# Tuning a minibinder against RsfS

Our target is the ribosomal silencing factor RsfS from Spirochaeta africana.

Target sequence: MEGEKLMKYDTQKIVTEAAEKIAEQAGKKTVALNVSAISGYTDYLIITTVQSHAQLQGLMNMLDDFLAAHDVQTRNPTKRPKDDQWAYVDCGDFVIHIMRPEARTFYELERLWHEAEVVYSQSADA

Starting minibinder: SEDLAELFARKLRRFPPLSEEQVEAGVQAYREYLEEARREGEFDEVEAYQMMMEIRALLEEGASLEEIREMIREAREERRRQ

Co-folded model of the target and the binder:
């Protein structure tokens, strides 16, 4: 074996698939960004919006199953705040942010889009 | 080039229910984080935005300034090990 696993080239594929599953279930305004040119903290961001606590919990549960199926381990414990305003899943090579509309406006993470490649973008009217 | 600490302060006050004391603690801890990250050549804008979210979450759970400082220290130590 040449010492490096082929799983690294799969990261964007995993990220795109996660974003698609998020959008299919309940996520709104879902986007995935390649931030590797502007960050050493992570390579990709997935940002999505949910409208309710139940949607937040459902996405978090689906993501737990999705990550397990792809042998992806979290870098830190996932956070599921009781007020359902915000949750994230930090997978090291990518981070998923699940936000209520108010929290998404508050953090303004989309400001990073100007220097990042968009690798998935959900239709605004979906 | 926007001052991220001022941005954070505006955002914390826009979305209560945080008290002024909580806002002051959060902004102080965030400024300390930014200053140290820049001083050590470790500033990363993606991480800086995520740190806003982490500090806000702790404030909503009633964390003290010292508890927020401890979280920041642990997060930075974890980053250095990666």

Every structure and outcome here reflects a computer prediction of the interface, and none comes from a lab measurement.

## 1. R56Q and E60D

We begin with R56Q and E60D in the binder's helix 3, and the predicted effect is negative. In the starting design, our reference, R56 lies against the target's F106, while E60 sits near the like-charged target D83. Glutamine shortens the first side chain, and aspartate keeps the second one's charge. The mutant has no reliable placement, so we cannot trace the cause, and we keep the reference.

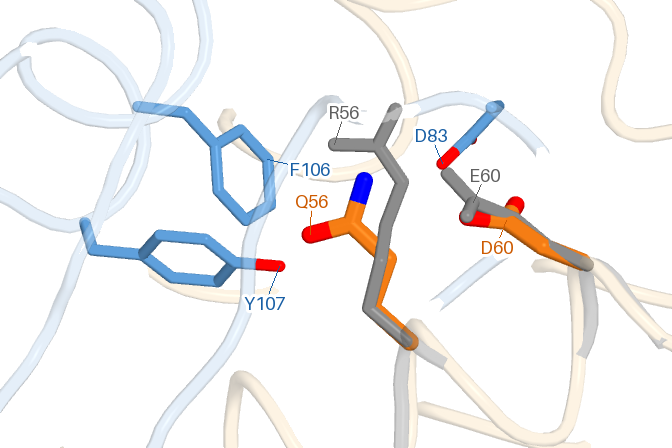
R56Q and E60D overlaid on the earlier pose near target D83, F106 and Y107, with old side chains gray, new ones orange and target residues blue. These views use one predicted model apiece and draw its polar contacts as dashes; the description keeps to bonds found in a majority of the models.

## 2. D44P, E45R, A57P and L58K

Combining D44P, E45R, A57P and L58K also has a negative predicted effect. The binder's loop residue D44 hydrogen-bonds to target S39 and the backbone of G40 and Y41, which a proline side chain cannot do. E45R reverses a charge beside target L112. Binder positions 57 and 58 have no lasting contacts, though proline could disturb their helix. With the mutant's position uncertain, these remain suspects only.

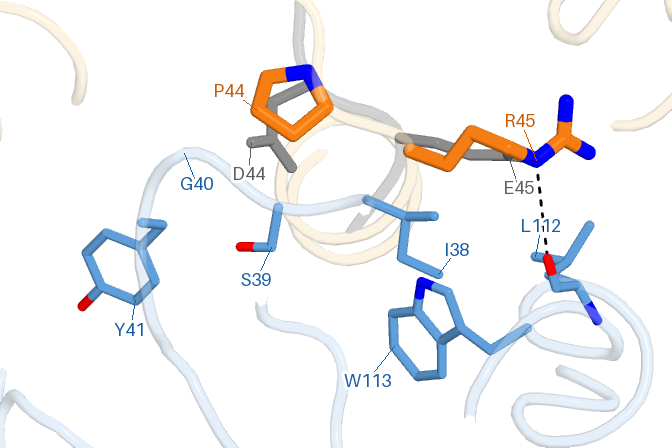
E45R and D44P with target I38 to Y41, L112 and W113.

## 3. D44K and A57P

For D44K with A57P, the prediction is again negative, and no convincing pose emerges. Lysine cannot accept hydrogen bonds from the target's S39 to Y41 loop as aspartate can. But this mutant shares A57P with the previous one, so the helix proline is an equally plausible cause. The reference stands.

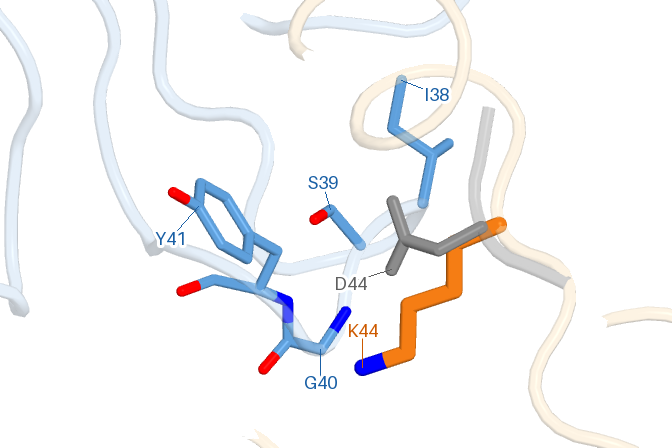
D44K overlaid on the earlier pose beside target I38 to Y41.

## 4. D44Y, Q50L and R56T

Now take D44Y, Q50L and R56T, whose predicted effect is neutral. Tyrosine gives up D44's hydrogen bonds and rests on target I38, S39 and G40. Its binder neighbors may compensate: V46 forms a backbone hydrogen bond with target I38, and E47 bonds to S39. L50 keeps the contact with target H97, while T56 leaves F106 and only grazes Y107. So D44 is replaceable in this setting, but without a gain we stay with the reference.

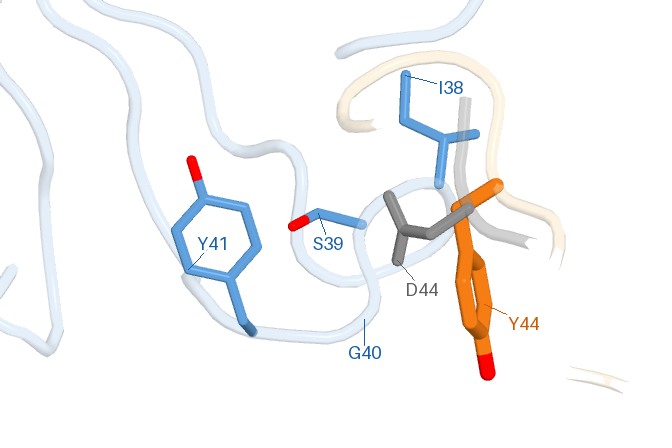
D44Y beside target I38, S39, G40 and Y41.

## 5. K11R, R14E and M53P

With K11R, R14E and M53P, the predicted effect is positive. The binder shifts on the target. In helix 3, M53 reached target W86, H97, M99 and Y107, whereas the compact proline sits against W86 and Y88. In helix 1, position 11 trades a salt bridge with target E108 for packing on Y107, keeping F106. E14 loses only a faint touch on target T105.

The binder's L7 and R10 now meet F106, with L7 also on Y107, while F15 and R56 leave F106. Perhaps the smaller residue at 53 lets helix 1 settle differently on these aromatic rings, though no mutation is isolated. This mutant becomes the reference.

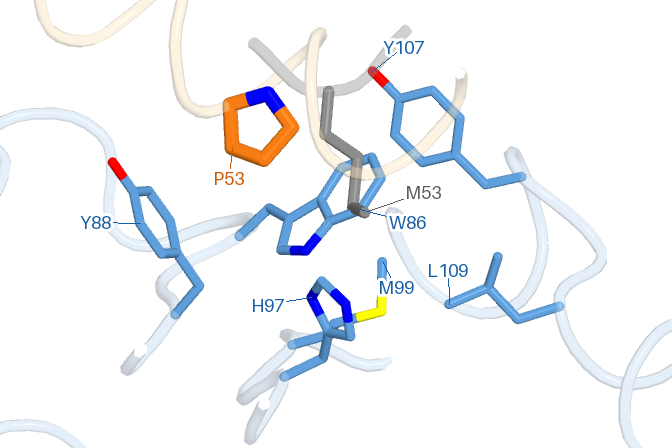
M53P among target W86, Y88, H97, M99, Y107 and L109.

## 6. R10K, D44N, E47M and R79F

R10K, D44N, E47M and R79F together have a strongly negative predicted effect. In the reference, binder R10 leans on target F106, and the other three engage the target's S39 to Y41 loop. E47 lies against Y41, and R79, from helix 4, hydrogen-bonds to it. Removing charge and polar groups around that loop may be costly, but the mutant cannot be placed well enough to tell. We set it aside.

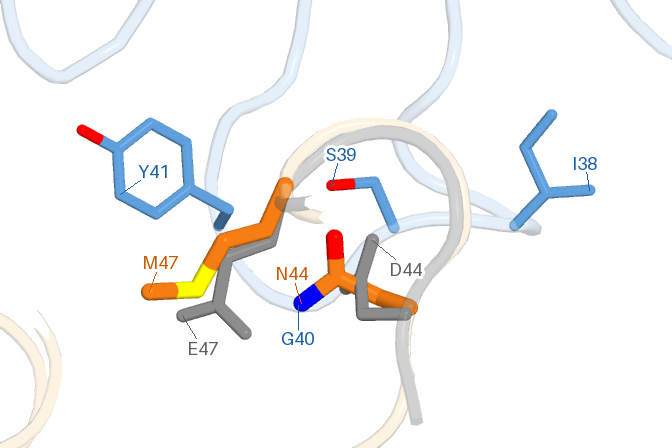
D44N and E47M near target I38 to Y41.

## 7. L7M and E45W

Next come L7M and E45W, and the predicted effect is sharply negative. The binder's L7 fits against target F106 and Y107, and E45 forms a salt bridge with target R111. Methionine is more flexible than leucine, and tryptophan replaces the charge with a bulky ring. Either could matter, since no dependable pose remains to inspect. Neither is kept.

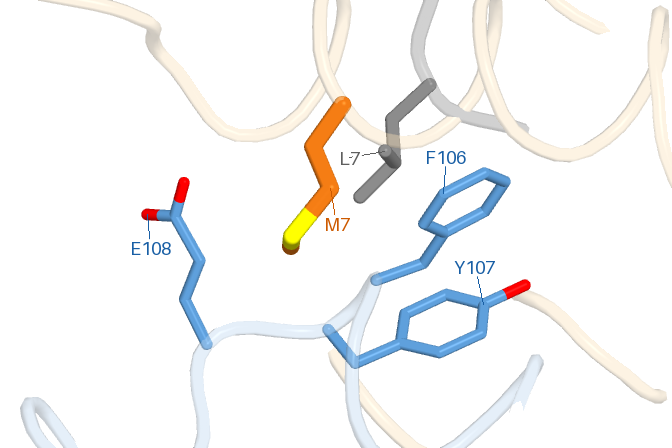
L7M beside target F106, Y107 and E108.

## 8. L7Y, P53E, R56L and E60D

The prediction for L7Y, P53E, R56L and E60D is strongly negative too. Tyrosine adds bulk where leucine met target F106 and Y107. Glutamate brings a charge to the spot facing target W86 and Y88. R56L removes a salt bridge with target D83, while position 60 stays acidic. These are plausible strains, but the mutant's placement is unresolved, and the reference holds.

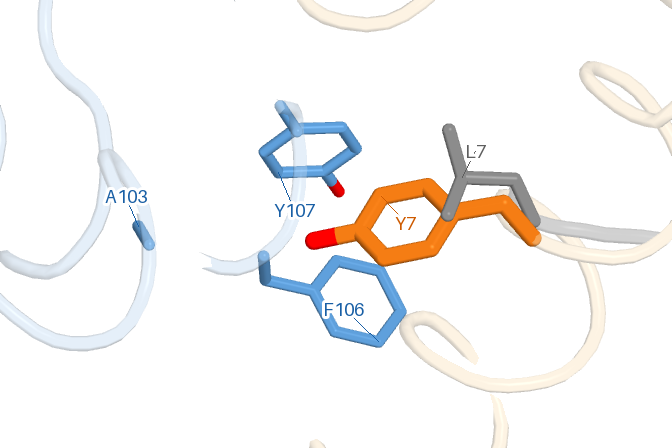
L7Y overlaid on the earlier pose near target A103, F106 and Y107.

## 9. L7I and P53M

Pair L7I with P53M, and the predicted effect is negative. The binder shifts, and methionine again reaches target W86, H97, M99 and Y107, plus L109. Other starting contacts return too: binder R11 pairs with target E108, and F15 meets F106. Meanwhile I7 leaves target F106 and Y107, R10 leaves F106, and R11 leaves Y107.

Notice that more contacts at position 53 do not make a better design. The result supports the idea that proline favors the newer pose, although L7I may contribute. We retain L7 and P53.

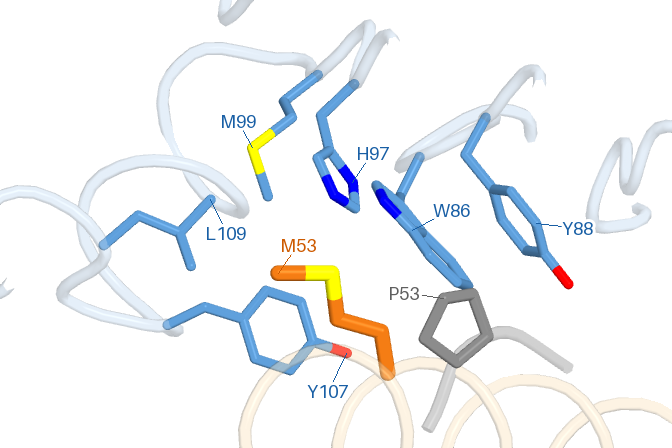
P53M among target W86, Y88, H97, M99, Y107 and L109.

## 10. R10M, P16K, Y49D and R56K

R10M, P16K, Y49D and R56K produce a large negative predicted effect. Binder R10 was touching target F106, while P16 and R56 engaged target D83. The most drastic change is Y49D, which replaces a ring lying on target W86 and L109 with a short, charged side chain. That looks ill-suited to a nonpolar patch, but without a trustworthy pose it is an inference. The reference is unchanged.

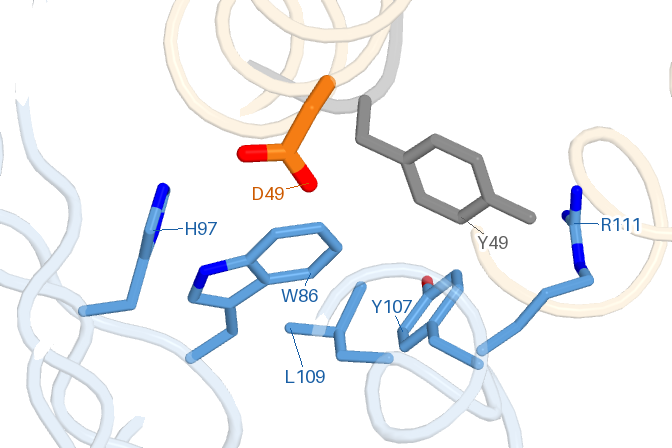
Y49D overlaid on the earlier pose near target W86, H97, Y107, L109 and R111.

## 11. E47I, R56D, E60Y and Q82I

When we apply E47I, R56D, E60Y and Q82I, the predicted effect is negative. Binder I47 still meets target Y41, and I82 rests on target R75. Around target D83, Y60 replaces a like charge with packing, but D56 turns a salt bridge into a repulsion. That reversal may outweigh the gains, which include a hydrogen bond from binder E54 to target Y88. We carry none forward.

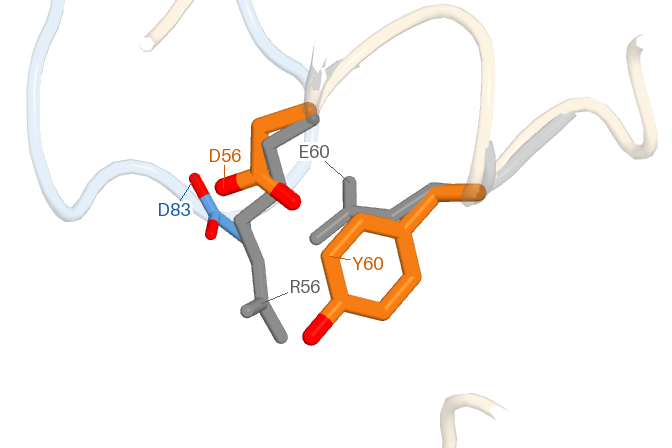
E60Y and R56D beside target D83, with the old binder overlaid on the new pose.

## 12. E2R, Q50I, R56Q and A75F

For E2R, Q50I, R56Q and A75F, the predicted effect is strongly positive. Binder positions 2 and 75 previously had no stable contact. Now R2 forms a salt bridge with target E108 and a hydrogen bond to the Y107 backbone, despite the nearby positive R111, and F75 settles on target Y41.

Isoleucine at 50 keeps target Y41 and Y88 and adds V95, a nonpolar setting that suits it. Q56 exchanges the salt bridge with target D83 for a hydrogen bond and lies against P81. Binder E54 also bonds to Y88. We cannot divide the credit, and all four enter the new reference.

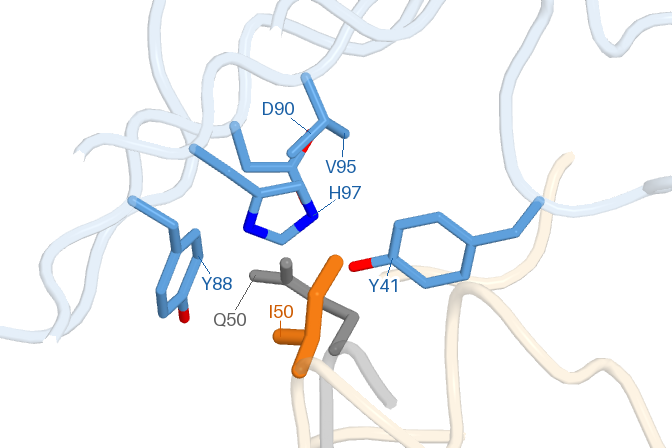
Q50I with target Y41, Y88, D90, V95 and H97.

## 13. L7V, R10W, E60L and R81W

The set L7V, R10W, E60L and R81W has a strongly negative predicted effect. The pose moves. Binder W10 covers target F106 and Y107, but V7 loses F106, and R11 loses both rings. L60 abandons target P81 and K82, including the hydrogen bond to K82's backbone. Binder W81 loses the arginine's packing on target Y41 and its salt bridge with D43. The nonpolar replacements seem to give up more than they add, so the reference stays.

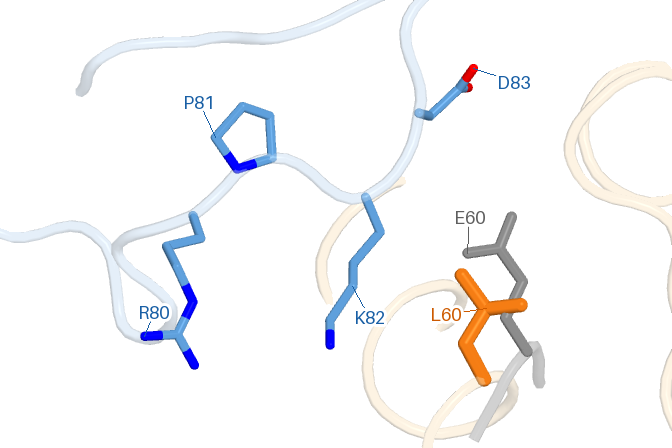
E60L near target R80, P81, K82 and D83.

## 14. P16V and E60D

P16V with E60D gives a positive predicted effect. Binder V16 just brushes target D83, where proline had no steady contact. The shorter D60 lets go of target P81 but stays hydrogen-bonded to K82, now using its own backbone as well. Elsewhere, binder F15 regains target F106, and Q82 bonds to target R75.

Recall that R56Q and E60D together were negative in the starting design. Their value apparently depends on the surrounding sequence and pose. This mutant is our new reference.

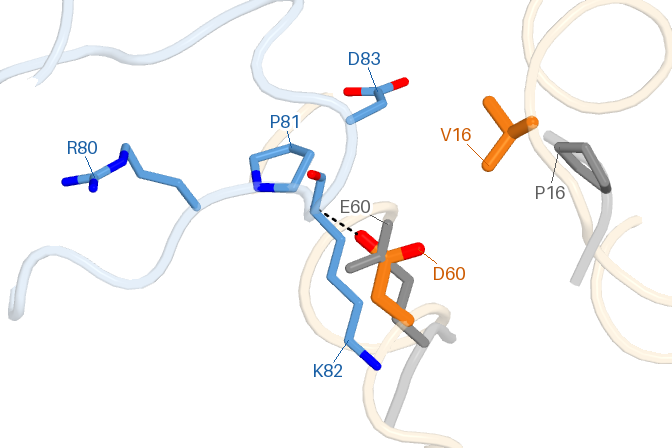
E60D and P16V near target R80, P81, K82 and D83.

## 15. Y49S and A57K

With Y49S and A57K, the prediction turns strongly negative. Binder Y49 covered target W86, L109 and L112, and serine only skims that region. A57 nestled against target K79, R80 and P81, whereas lysine reaches to T78 and hydrogen-bonds there. Binder P53 and Q56 also lose P81. Position 49 probably needs bulk and 57 a small residue, though the pair cannot be separated. We keep the reference.

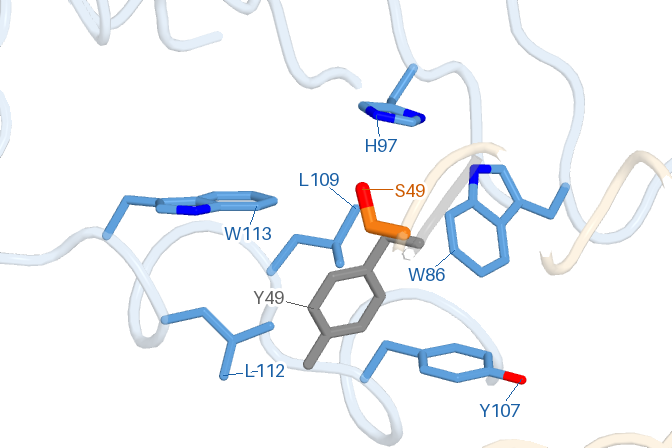
Y49S among target W86, H97, Y107, L109, L112 and W113.

## 16. F15W, Y49I, E54Y and F75V

The predicted effect of F15W, Y49I, E54Y and F75V is negative. Binder W15 extends from target F106 to E102 and A103. Y54 swaps the hydrogen bond with target Y88 for bonds to Y41 and D90. Against that, I49 loses target L112, and V75 scarcely reaches Y41. Shrinking those two aromatic side chains may cost more than the new contacts return, and the reference remains.

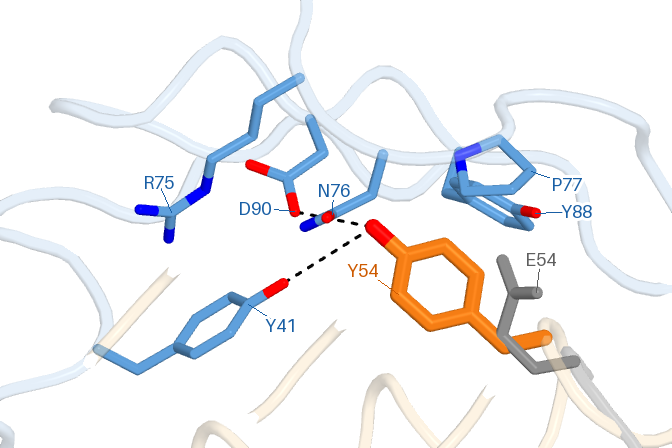
E54Y with target Y41, R75, N76, P77, Y88 and D90.

## What RsfS asks of a binder

The best design is mutant 14, which carries E2R, K11R, R14E, P16V, Q50I, M53P, R56Q, E60D and A75F. Its predicted effect relative to the start is strongly positive, and its interface is modelled with confidence.

Final sequence: SRDLAELFARRLREFVPLSEEQVEAGVQAYREYLEEARREGEFDEVEAYIMMPEIQALLDEGASLEEIREMIREFREERRRQ

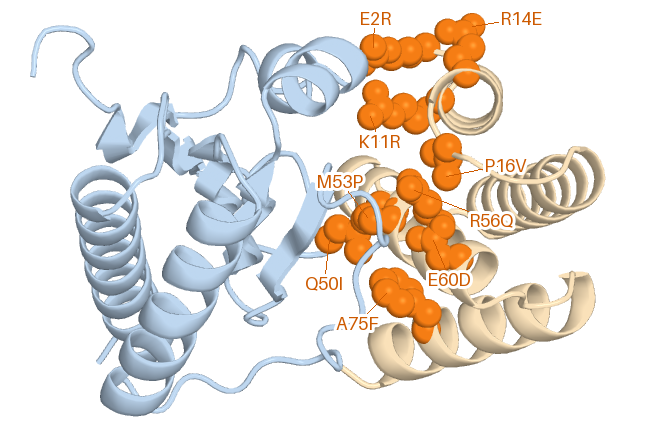
The final complex, with the target pale blue, the binder pale orange and side chains that differ from the start as orange spheres.

Because the mutations came in groups, the predictions favor a pattern more than any single residue. At its center, helix 3 covers the target's W86, Y88, V95, L109 and L112 with a large aromatic at 49, a branched nonpolar residue at 50 and a compact proline at 53. Helix 1 meets target F106 and Y107 through leucine at 7 and arginines at 10 and 11, with F15 on F106 and R2 pairing with target E108.

Around that center, the predictions favor hydrogen-bonding side chains: binder D44 for the target's S39 to Y41 loop, E54 for Y88, Q56 for D83 and D60 for K82. They also favor an aromatic at binder 75 against target Y41, and a small alanine at 57 against target K79 to P81.

They argue against replacing the binder's L7, shrinking Y49, putting proline or lysine at 57, placing an acid at 56 beside target D83, and trading polar contacts at the rim for nonpolar bulk.